A nanobody against Schistosoma late endosomal/lysosomal adaptor and MAPK and MTOR activator 5

The target was Schistosoma late endosomal/lysosomal adaptor and MAPK and MTOR activator 5, possibly a single domain of it: MFPHRSSNPKVTAVQCIDSDGLCIASHGTVNDQTTGVLSSIYKHAAGIEESSESPVLVIEFESKSSILCEAYGILTVVHKNQ

The starting nanobody, numbered sequentially rather than by an antibody scheme, was: QVQLVESGGGLVQAGDSLRVSCAGSGFTFSRYPLGWFRQAPGKEREFVASIRSSGSTRYADSVRGRFTISRDNAESMMYLQMNSLKPEDTAVYYCAAYLLVRYGGRPYPYYLYWGQGTQVTVSS

Modelled complex:
């Protein structure tokens, strides 16, 4: 479920990325060139922690952040402004 | 395709100055924090300097006061001005672009893109 703009006005985009690194759903403007990079970062970070739980990862970039969490083979990415 | 290409390395004498450059392409250069690293033979790659998109800078203790990092976002270039060079500065110099990543705790740099390096040799 994509966040509603009125509930979090800083959210600029949401995207779902499959296990092959392809964006399969999105809302808002997303950069297709970075979709595979996001998937790769998540996989590497999840591999550092040896827990079976799917971690929540925050990528901080300029005055923006991206929140990443994986469930059922689908990586959900919420992009937000500061 | 993302590329970072270093240039401007060479052979200089101790006390000389040298400027190395890094050209970026294939990504939105102005949005990325950037850094310089160096690796001497037989040693691990070490941090030299970084510059955020805001322009704020950070330096390793061994180079503070002698080296100056800068960026020109309009030209997609980053520079490292190296003054008062010492033989200990001899290394391959690499530029890199990174993101800050937080995994439950404190943020750390995750280096996405690296250049192939430029050799700087400082003779006594």
């Amino acid at each position: 479920m994509f966040p509603h703009r009125s509930s979090n006005p800083k959210v600029t985009a949401v995207q779902c990325i499959d296990s092959d690194g392809l964006c399969i759903a999105s809302h808002g403007t997303v950069n297709d060139q970075t979709t595979g990079v996001l998937s790769s970062i998540y996989k590497h970070a999840a591999g550092i922690e040896e827990s079976s739980e799917s971690p929540v990862l925050v990528i901080e970039f300029e005055s923006k952040s991206s929140i990443l969490c994986e469930a059922y083979g689908i990586l959900t990415v919420v992009h937000k402004n500061q | 395709q993302v590329q970072l290409v270093e240039s401007g390395g060479g052979l200089v004498q101790a006390g000389d100055s040298l400027r190395v450059s890094c050209a970026g392409s294939g990504f939105t250069f102005s949005r990325y924090p950037l850094g310089w690293f160096r690796q001497a033979p037989g040693k691990e790659r070490e941090f030299v300097a970084s510059i955020r998109s805001s322009g704020s800078t950070r330096y390793a203790d061994s180079v503070r006061g002698r080296f100056t990092i800068s960026r020109d976002n309009a030209e997609s270039m980053m520079y490292l001005q190296m003054n008062s060079l010492k033989p200990e500065d001899t290394a391959v110099y690499y530029c890199a672009a990174y993101l800050l990543v937080r995994y439950g705790g404190r943020p750390y740099p995750y280096y996405l893109y690296w250049g192939q390096g430029t050799q700087v040799t400082v003779s006594s």

Every structure and outcome here came from computational prediction, and none was checked by experiment.

1. The first variant, p.Arg31Val in the binder's CDR1, underperformed the starting sequence in silico. Arg31 had rested against the target's Phe61 and Glu62, with its positive charge close to that of target Lys64. Valine removed that possible repulsion, but perhaps gave up useful reach, and the binder could no longer be placed reliably.

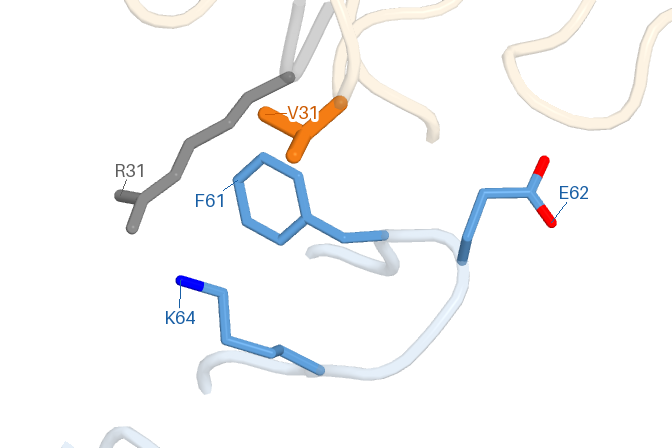
The p.Arg31Val mutation beside target Phe61, Glu62 and Lys64, with the old side chain in gray, the new one in orange and target residues in blue. Throughout, dashed lines are the polar contacts of just the one model drawn; only those that persist from model to model count as bonds in the text.

2. Also in CDR1, p.Gly26Ala was predicted to destabilize the complex. Gly26 had no consistent contact with the target, so the contacts did not explain why the binding mode became uncertain. Glycine allows backbone angles that alanine disfavors, and the loop may have needed them.

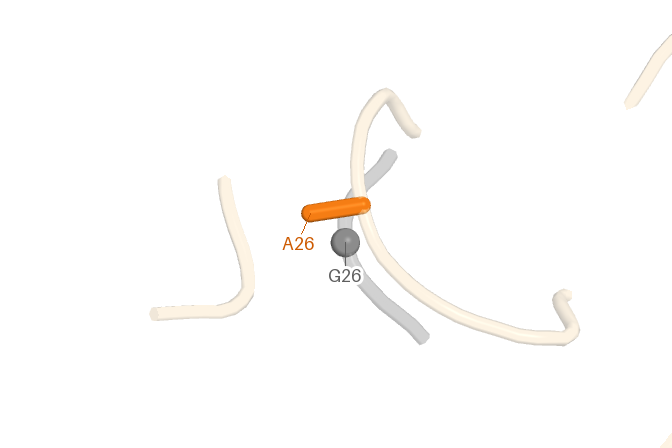
The p.Gly26Ala variant laid onto the parent's pose, with no target residue near enough to draw.

3. A pair of CDR3 mutations, p.Leu99Ile and p.Tyr110Arg, underperformed in silico. Leu99 had lain against the target's Ile59 and Phe61, while Tyr110 covered Ile41 and hydrogen-bonded to His44 on a target helix. No dependable arrangement emerged for the variant. Arginine may have been a poor substitute for a ring over Ile41, but the two effects could not be separated.

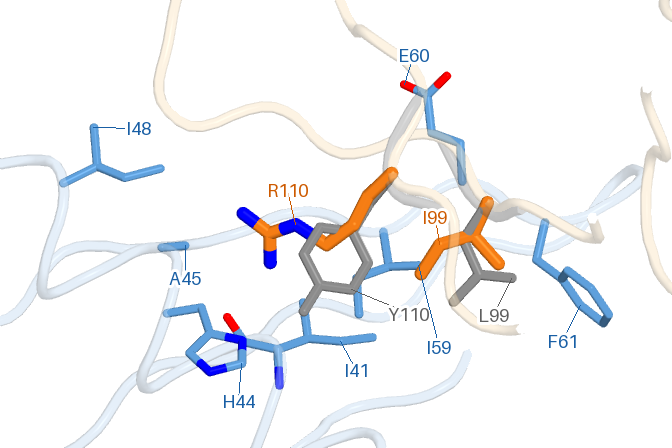
The p.Leu99Ile and p.Tyr110Arg mutations on the parent's pose, near target Ile41, His44, Ile59 and Phe61.

4. With p.Tyr108Ala in CDR3, the predicted complex was destabilized. Tyr108 had only grazed the target's Ala45 and Ile48, yet trimming it to a methyl group left the binder's position in doubt. So light a contact hardly accounted for that, and the ring may also have supported its own loop. The starting design remained the parent sequence.

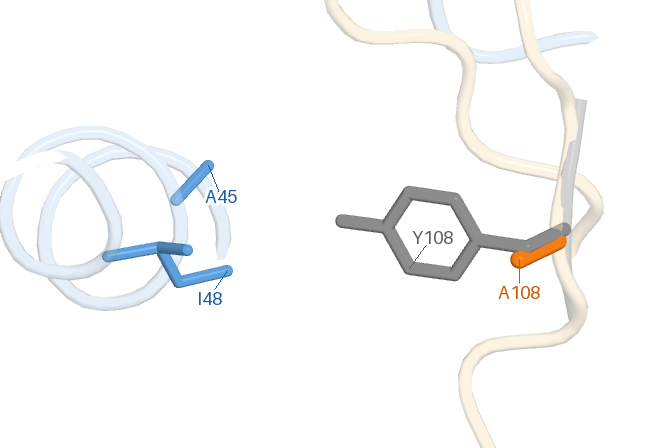
The p.Tyr108Ala mutation beside target Ala45 and Ile48.

5. Combining p.Phe27Lys in CDR1 with p.Leu112Tyr in CDR3 gave a variant that outperformed the parent sequence in silico. Position 27 had no lasting target contact with either side chain. Leu112 had merely brushed the target's Val37 and Ile41, whereas tyrosine settled against both and reached Ser40. Broader coverage of that helix was a plausible explanation, although neither mutation was tested alone. Both were carried forward.

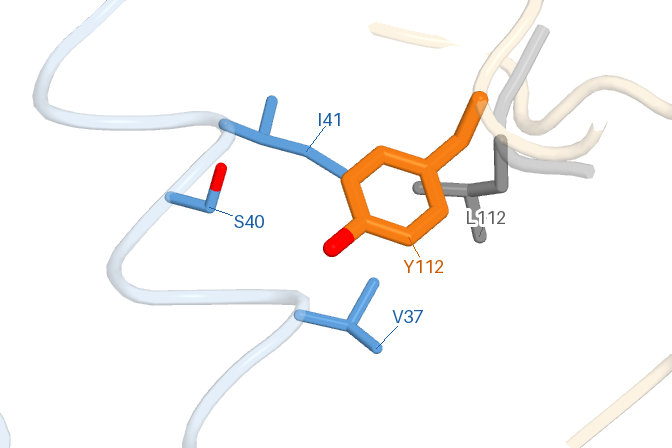
The p.Leu112Tyr mutation beside target Val37, Ser40 and Ile41.

6. Next came p.Leu99Phe with p.Tyr110Val, which was predicted to destabilize the complex relative to the new parent sequence. Leu99 had sat against target Ile59 and Phe61, and Tyr110 against Ile41 and His44. The variant found no convincing placement. Phenylalanine may have crowded the first site, valine may have been too short for the second, or both.

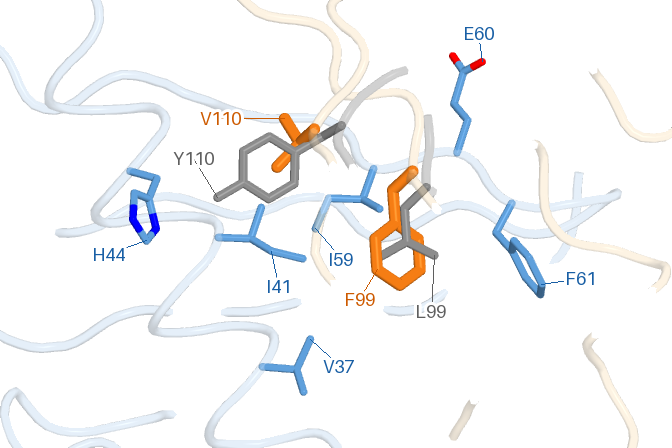
The p.Leu99Phe and p.Tyr110Val mutations near target Ile41, His44, Ile59 and Phe61.

7. The charge reversal p.Arg31Asp underperformed by a wide margin in silico. In this parent sequence, Arg31 lay against the target's Glu62 and formed a salt bridge with it. Aspartate removed that pairing and, with the loop in this arrangement, could have brought two negative charges together. The model gave no trustworthy pose in which to check.

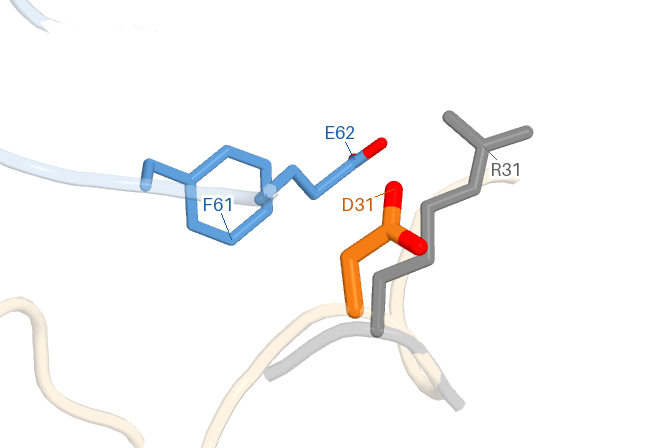
The p.Arg31Asp variant laid onto the parent's pose, beside target Phe61 and Glu62.

8. In CDR3, p.Leu100Lys was predicted to destabilize the complex. Leu100 had been hydrogen-bonded, backbone to backbone, to Glu60 on a target strand. Lysine could in principle have kept that bond and added a complementary charge, so the contacts offered no clear reason why the docking became unreliable. A nearby acid evidently did not guarantee a gain.

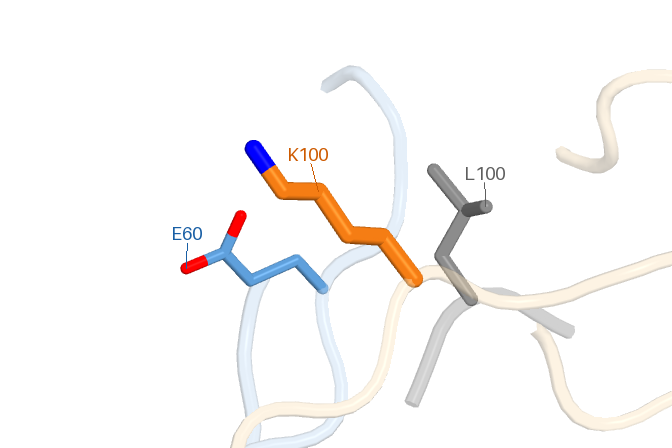
The p.Leu100Lys mutation beside target Glu60.

9. Together, p.Arg31Tyr and p.Tyr110Ser were predicted to destabilize the complex severely. Tyrosine could not reproduce the salt bridge from Arg31 to target Glu62, and serine was probably too small to cover target Ile41 and His44 as Tyr110 had. The binder's placement became uncertain, and either change might have been responsible.

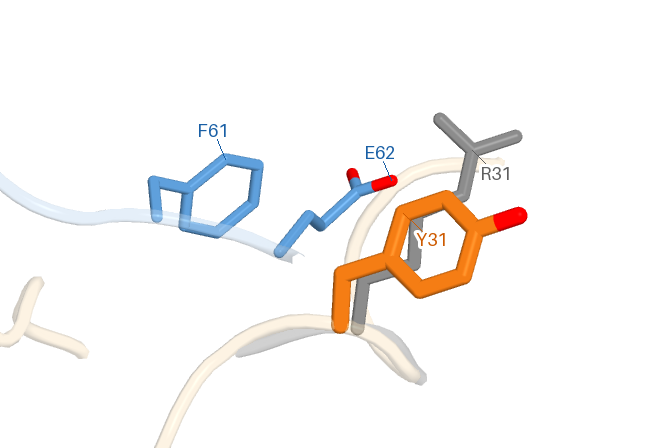
The p.Arg31Tyr mutation on the parent's pose, beside target Phe61 and Glu62.

10. The CDR3 variant p.Val101Pro greatly underperformed the parent sequence in silico. Val101 had leaned on the target's Leu57, between binder residues 100 and 102, whose backbones bonded to target Glu60 and Val58. Proline restricts the backbone and lacks an amide hydrogen, so it probably disturbed this strand-like pairing. No well-defined complex was obtained.

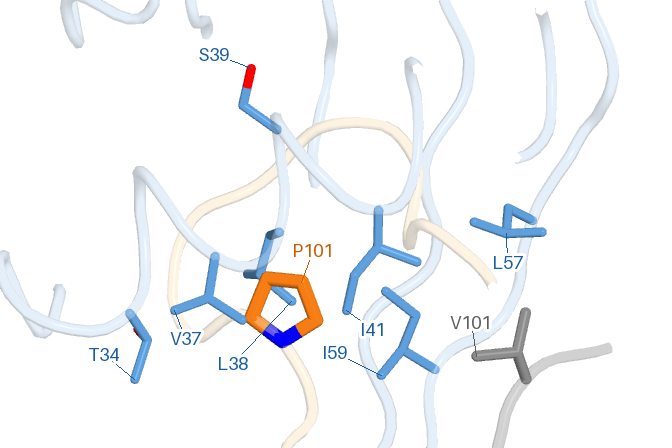
The p.Val101Pro variant laid onto the parent's pose, with target residues including Val37, Ile41, Leu57 and Ile59.

11. A large predicted destabilization followed p.Tyr32Met in CDR1 combined with p.Arg102Phe in CDR3. Tyr32 had rested on the target's Phe61. Arg102 had lain along target Val58, bonded to its backbone, and formed a salt bridge with Glu60. The variant, which lacked a credible pose, gave up both an aromatic partner and a complementary charge, and their separate costs were unknown.

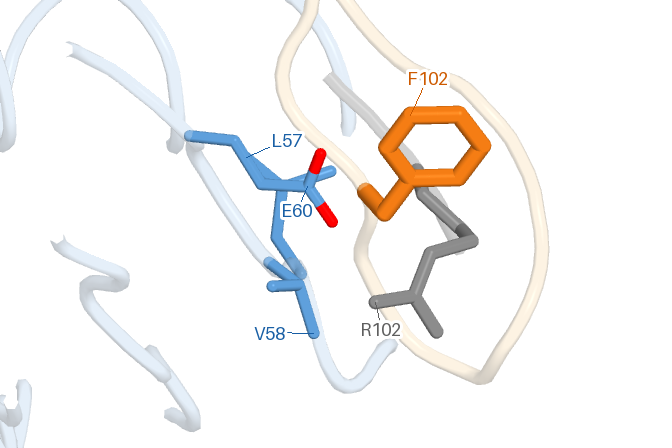
The p.Arg102Phe mutation on the parent's pose, beside target Leu57, Val58 and Glu60.

12. On its own, p.Tyr32Leu also fell far short of the parent sequence in silico. Tyrosine's contact with target Phe61 gave way to an unresolved binding mode. Like methionine in the preceding variant, leucine was hydrophobic but had no ring, which suggested that position 32 needed the size or flat shape of an aromatic side chain.

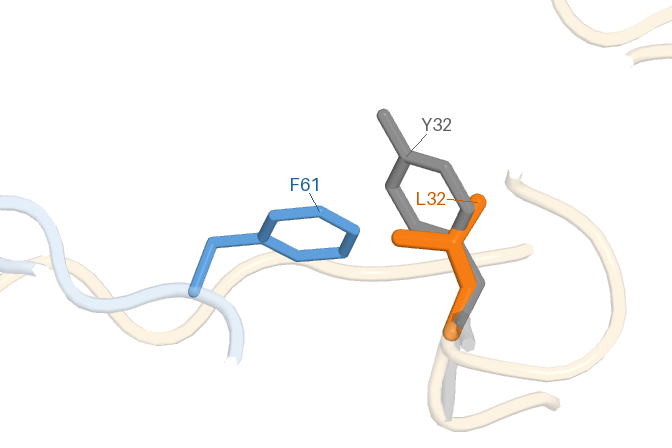
The p.Tyr32Leu variant laid onto the parent's pose, beside target Phe61.

13. The CDR3 mutation p.Tyr103Arg was predicted to stabilize the complex. Tyr103 had touched the target's Glu49 and Leu57. Arginine kept the Leu57 contact, lay against Pro55 and hydrogen-bonded to the backbone of Ala45. Its long chain and polar tip seemed to suit a site that mixed nonpolar surface with an accessible backbone group. This variant became the parent sequence.

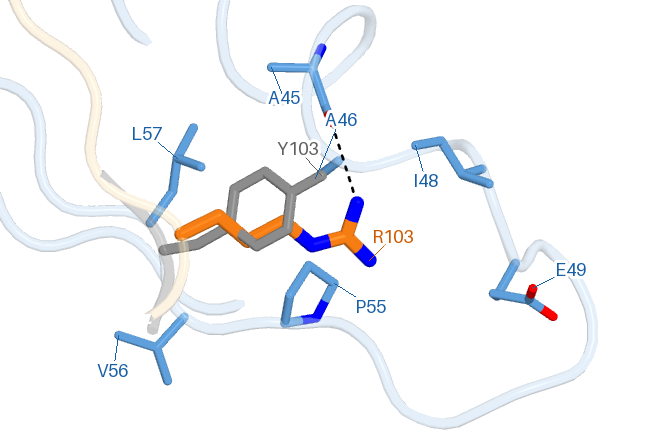
The p.Tyr103Arg mutation among target residues including Ala45, Glu49, Pro55 and Leu57.

14. Paired with p.Pro33Ala in CDR1, p.Arg31Asp outperformed the parent sequence in silico. Arg31's salt bridge to target Glu62 was gone, but Asp31 formed one with target Lys64, touched Phe61 and made a backbone-to-backbone hydrogen bond with Glu62. Ala33 just reached Glu62, whereas proline had made no steady contact. In the binder's CDR2, Arg52 now formed a salt bridge with Glu62, and Ser53 gained a backbone hydrogen bond to it. Removing proline may have let the loops settle differently, rescuing the aspartate that had fared so poorly in variant 7, although Arg103 had also been added since then. Both mutations were kept.

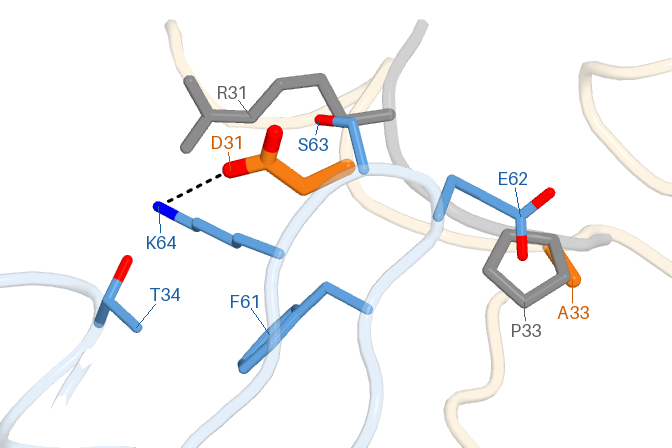
The p.Arg31Asp and p.Pro33Ala mutations near target Phe61, Glu62 and Lys64, with the old binder laid onto the new pose.

15. Shortening a CDR3 side chain through p.Leu99Val was predicted to stabilize the complex. Leucine had by now been touching the target's Ile41, Ile59 and Phe61, and valine retained only Ile59 and Phe61. Losing a contact did not itself explain a gain, but a smaller residue may have fitted with less strain. The larger isoleucine and phenylalanine had appeared only alongside mutations at position 110, so they offered limited support for that reading. Val99 entered the parent sequence.

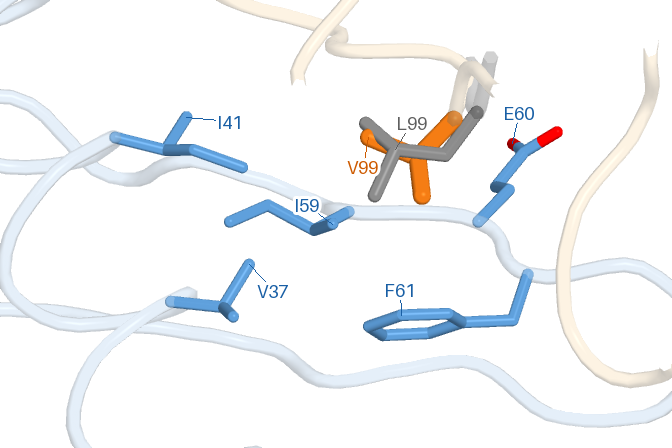
The p.Leu99Val mutation with target residues including Ile41, Ile59 and Phe61.

16. At the end of CDR3, p.Tyr113Val substantially underperformed in silico. Tyr113 had only skimmed the target's Val37, and valine made no regular contact. The losses extended further, as the binder's Asp31 and Tyr32 both came away from target Phe61 and its Tyr112 left Ser40. Tyr113 therefore seemed to help hold other residues in position.

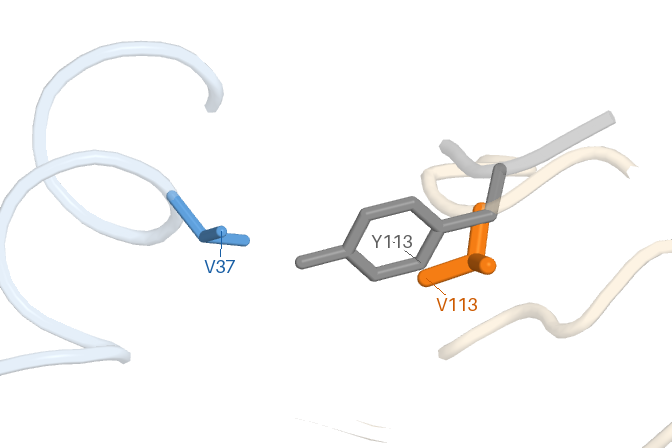
The p.Tyr113Val mutation beside target Val37.

17. The combination of p.Ala33Ser in CDR1 and p.Arg52Tyr in CDR2 was predicted to destabilize the complex strongly. Ala33 had lightly touched target Glu62, and Arg52 had lain against it in a salt bridge. Neither replacement maintained contact with the target. Loss of the charge pair was the likelier cause, though serine's share was not isolated.

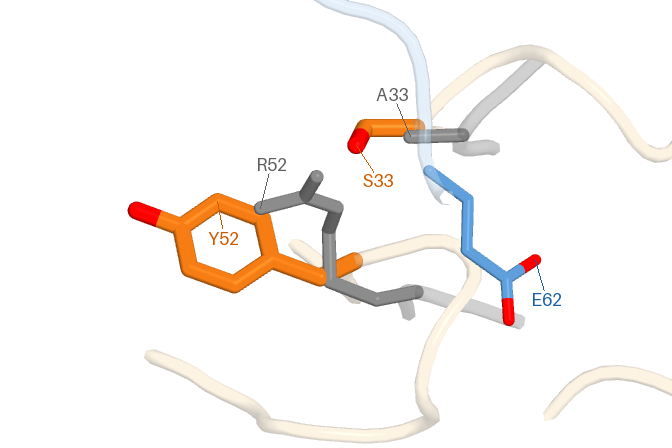
The p.Ala33Ser and p.Arg52Tyr mutations beside target Glu62.

18. Introducing p.Val101Trp and p.Arg103Phe into CDR3 left the variant far behind the parent sequence in silico. Tryptophan kept valine's contact with target Leu57 and added His44, Ala45 and Ile48, while phenylalanine lay against Ala45, Glu49, Pro55, Val56 and Leu57. However, Arg103's hydrogen bond to the Ala45 backbone disappeared, as did a salt bridge it had by then formed with Glu49. Elsewhere, binder Ser53 lost a hydrogen bond to Glu62, and Tyr112 lost touch with Ser40. The added bulk may have shifted the binder, and wider nonpolar contact apparently did not repay the polar losses.

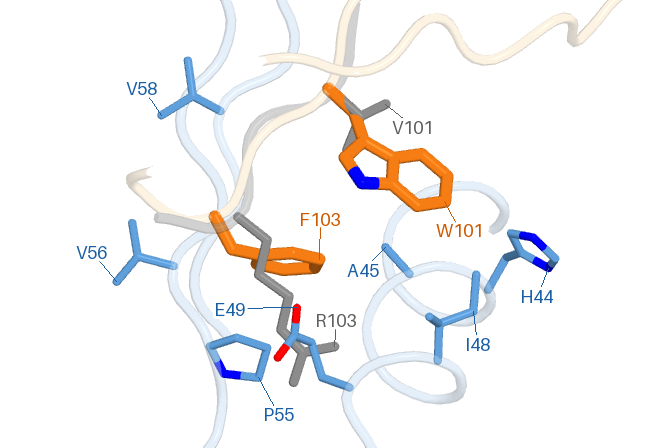
The p.Val101Trp and p.Arg103Phe mutations among target residues including His44, Ala45, Ile48, Glu49 and Pro55.

19. In CDR2, p.Ser53Arg performed about level with the parent sequence in silico. Arginine preserved the backbone hydrogen bond to target Glu62 and still lay against that residue, but it lost serine's additional hydrogen bond and formed no salt bridge. The backbone interaction may have mattered more than the side chain here. Ser53 was retained.

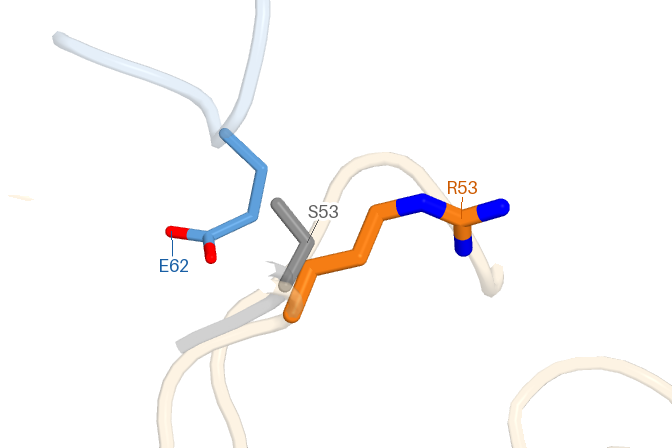
The p.Ser53Arg mutation beside target Glu62.

The best design overall was variant 15, which carried p.Phe27Lys, p.Arg31Asp, p.Pro33Ala, p.Leu99Val, p.Tyr103Arg and p.Leu112Tyr. It far outperformed the starting nanobody in silico, and its interface was predicted with confidence.

Its sequence was: QVQLVESGGGLVQAGDSLRVSCAGSGKTFSDYALGWFRQAPGKEREFVASIRSSGSTRYADSVRGRFTISRDNAESMMYLQMNSLKPEDTAVYYCAAYVLVRRGGRPYPYYYYWGQGTQVTVSS

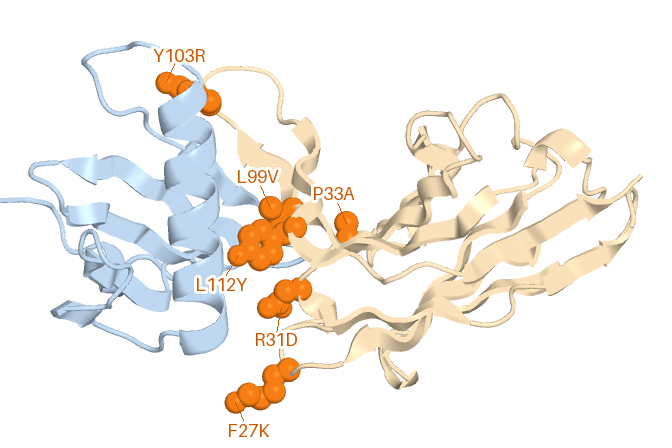
The final complex, with the target in pale blue, the binder in pale orange and the side chains that differ from the start as orange spheres.

Taken together, the predictions favored a binder whose CDR3 backbone ran along the target's strand, with Leu100 bonded to target Glu60 and Arg102 to target Val58. Compact hydrophobic side chains suited this stretch, with Val99 against target Ile59 and Phe61, and Val101 against Leu57. Aromatic rings were favored on either side, with Tyr32 on target Phe61, and Tyr110 and Tyr112 across the helix bearing Val37, Ser40, Ile41 and His44.

The modelled interface also favored specific charge pairs: binder Arg52 with target Glu62, Arg102 with Glu60, and Arg103 with Glu49, the last arginine also bonding to the Ala45 backbone. Binder Asp31 paired with target Lys64, but was favorable only in a background that included Ala33 and Arg103. Position 53 accepted serine or arginine while keeping its backbone bond to Glu62.

The predictions argued against proline at binder position 101, lysine at 100 and loss of the ring at 32. Evidence from paired mutations also discouraged replacing Tyr110 or trading the interface arginines for aromatic bulk. Finally, they favored preserving Gly26, Tyr108 and Tyr113, which touched the target little or not at all but may have held the binding loops in shape.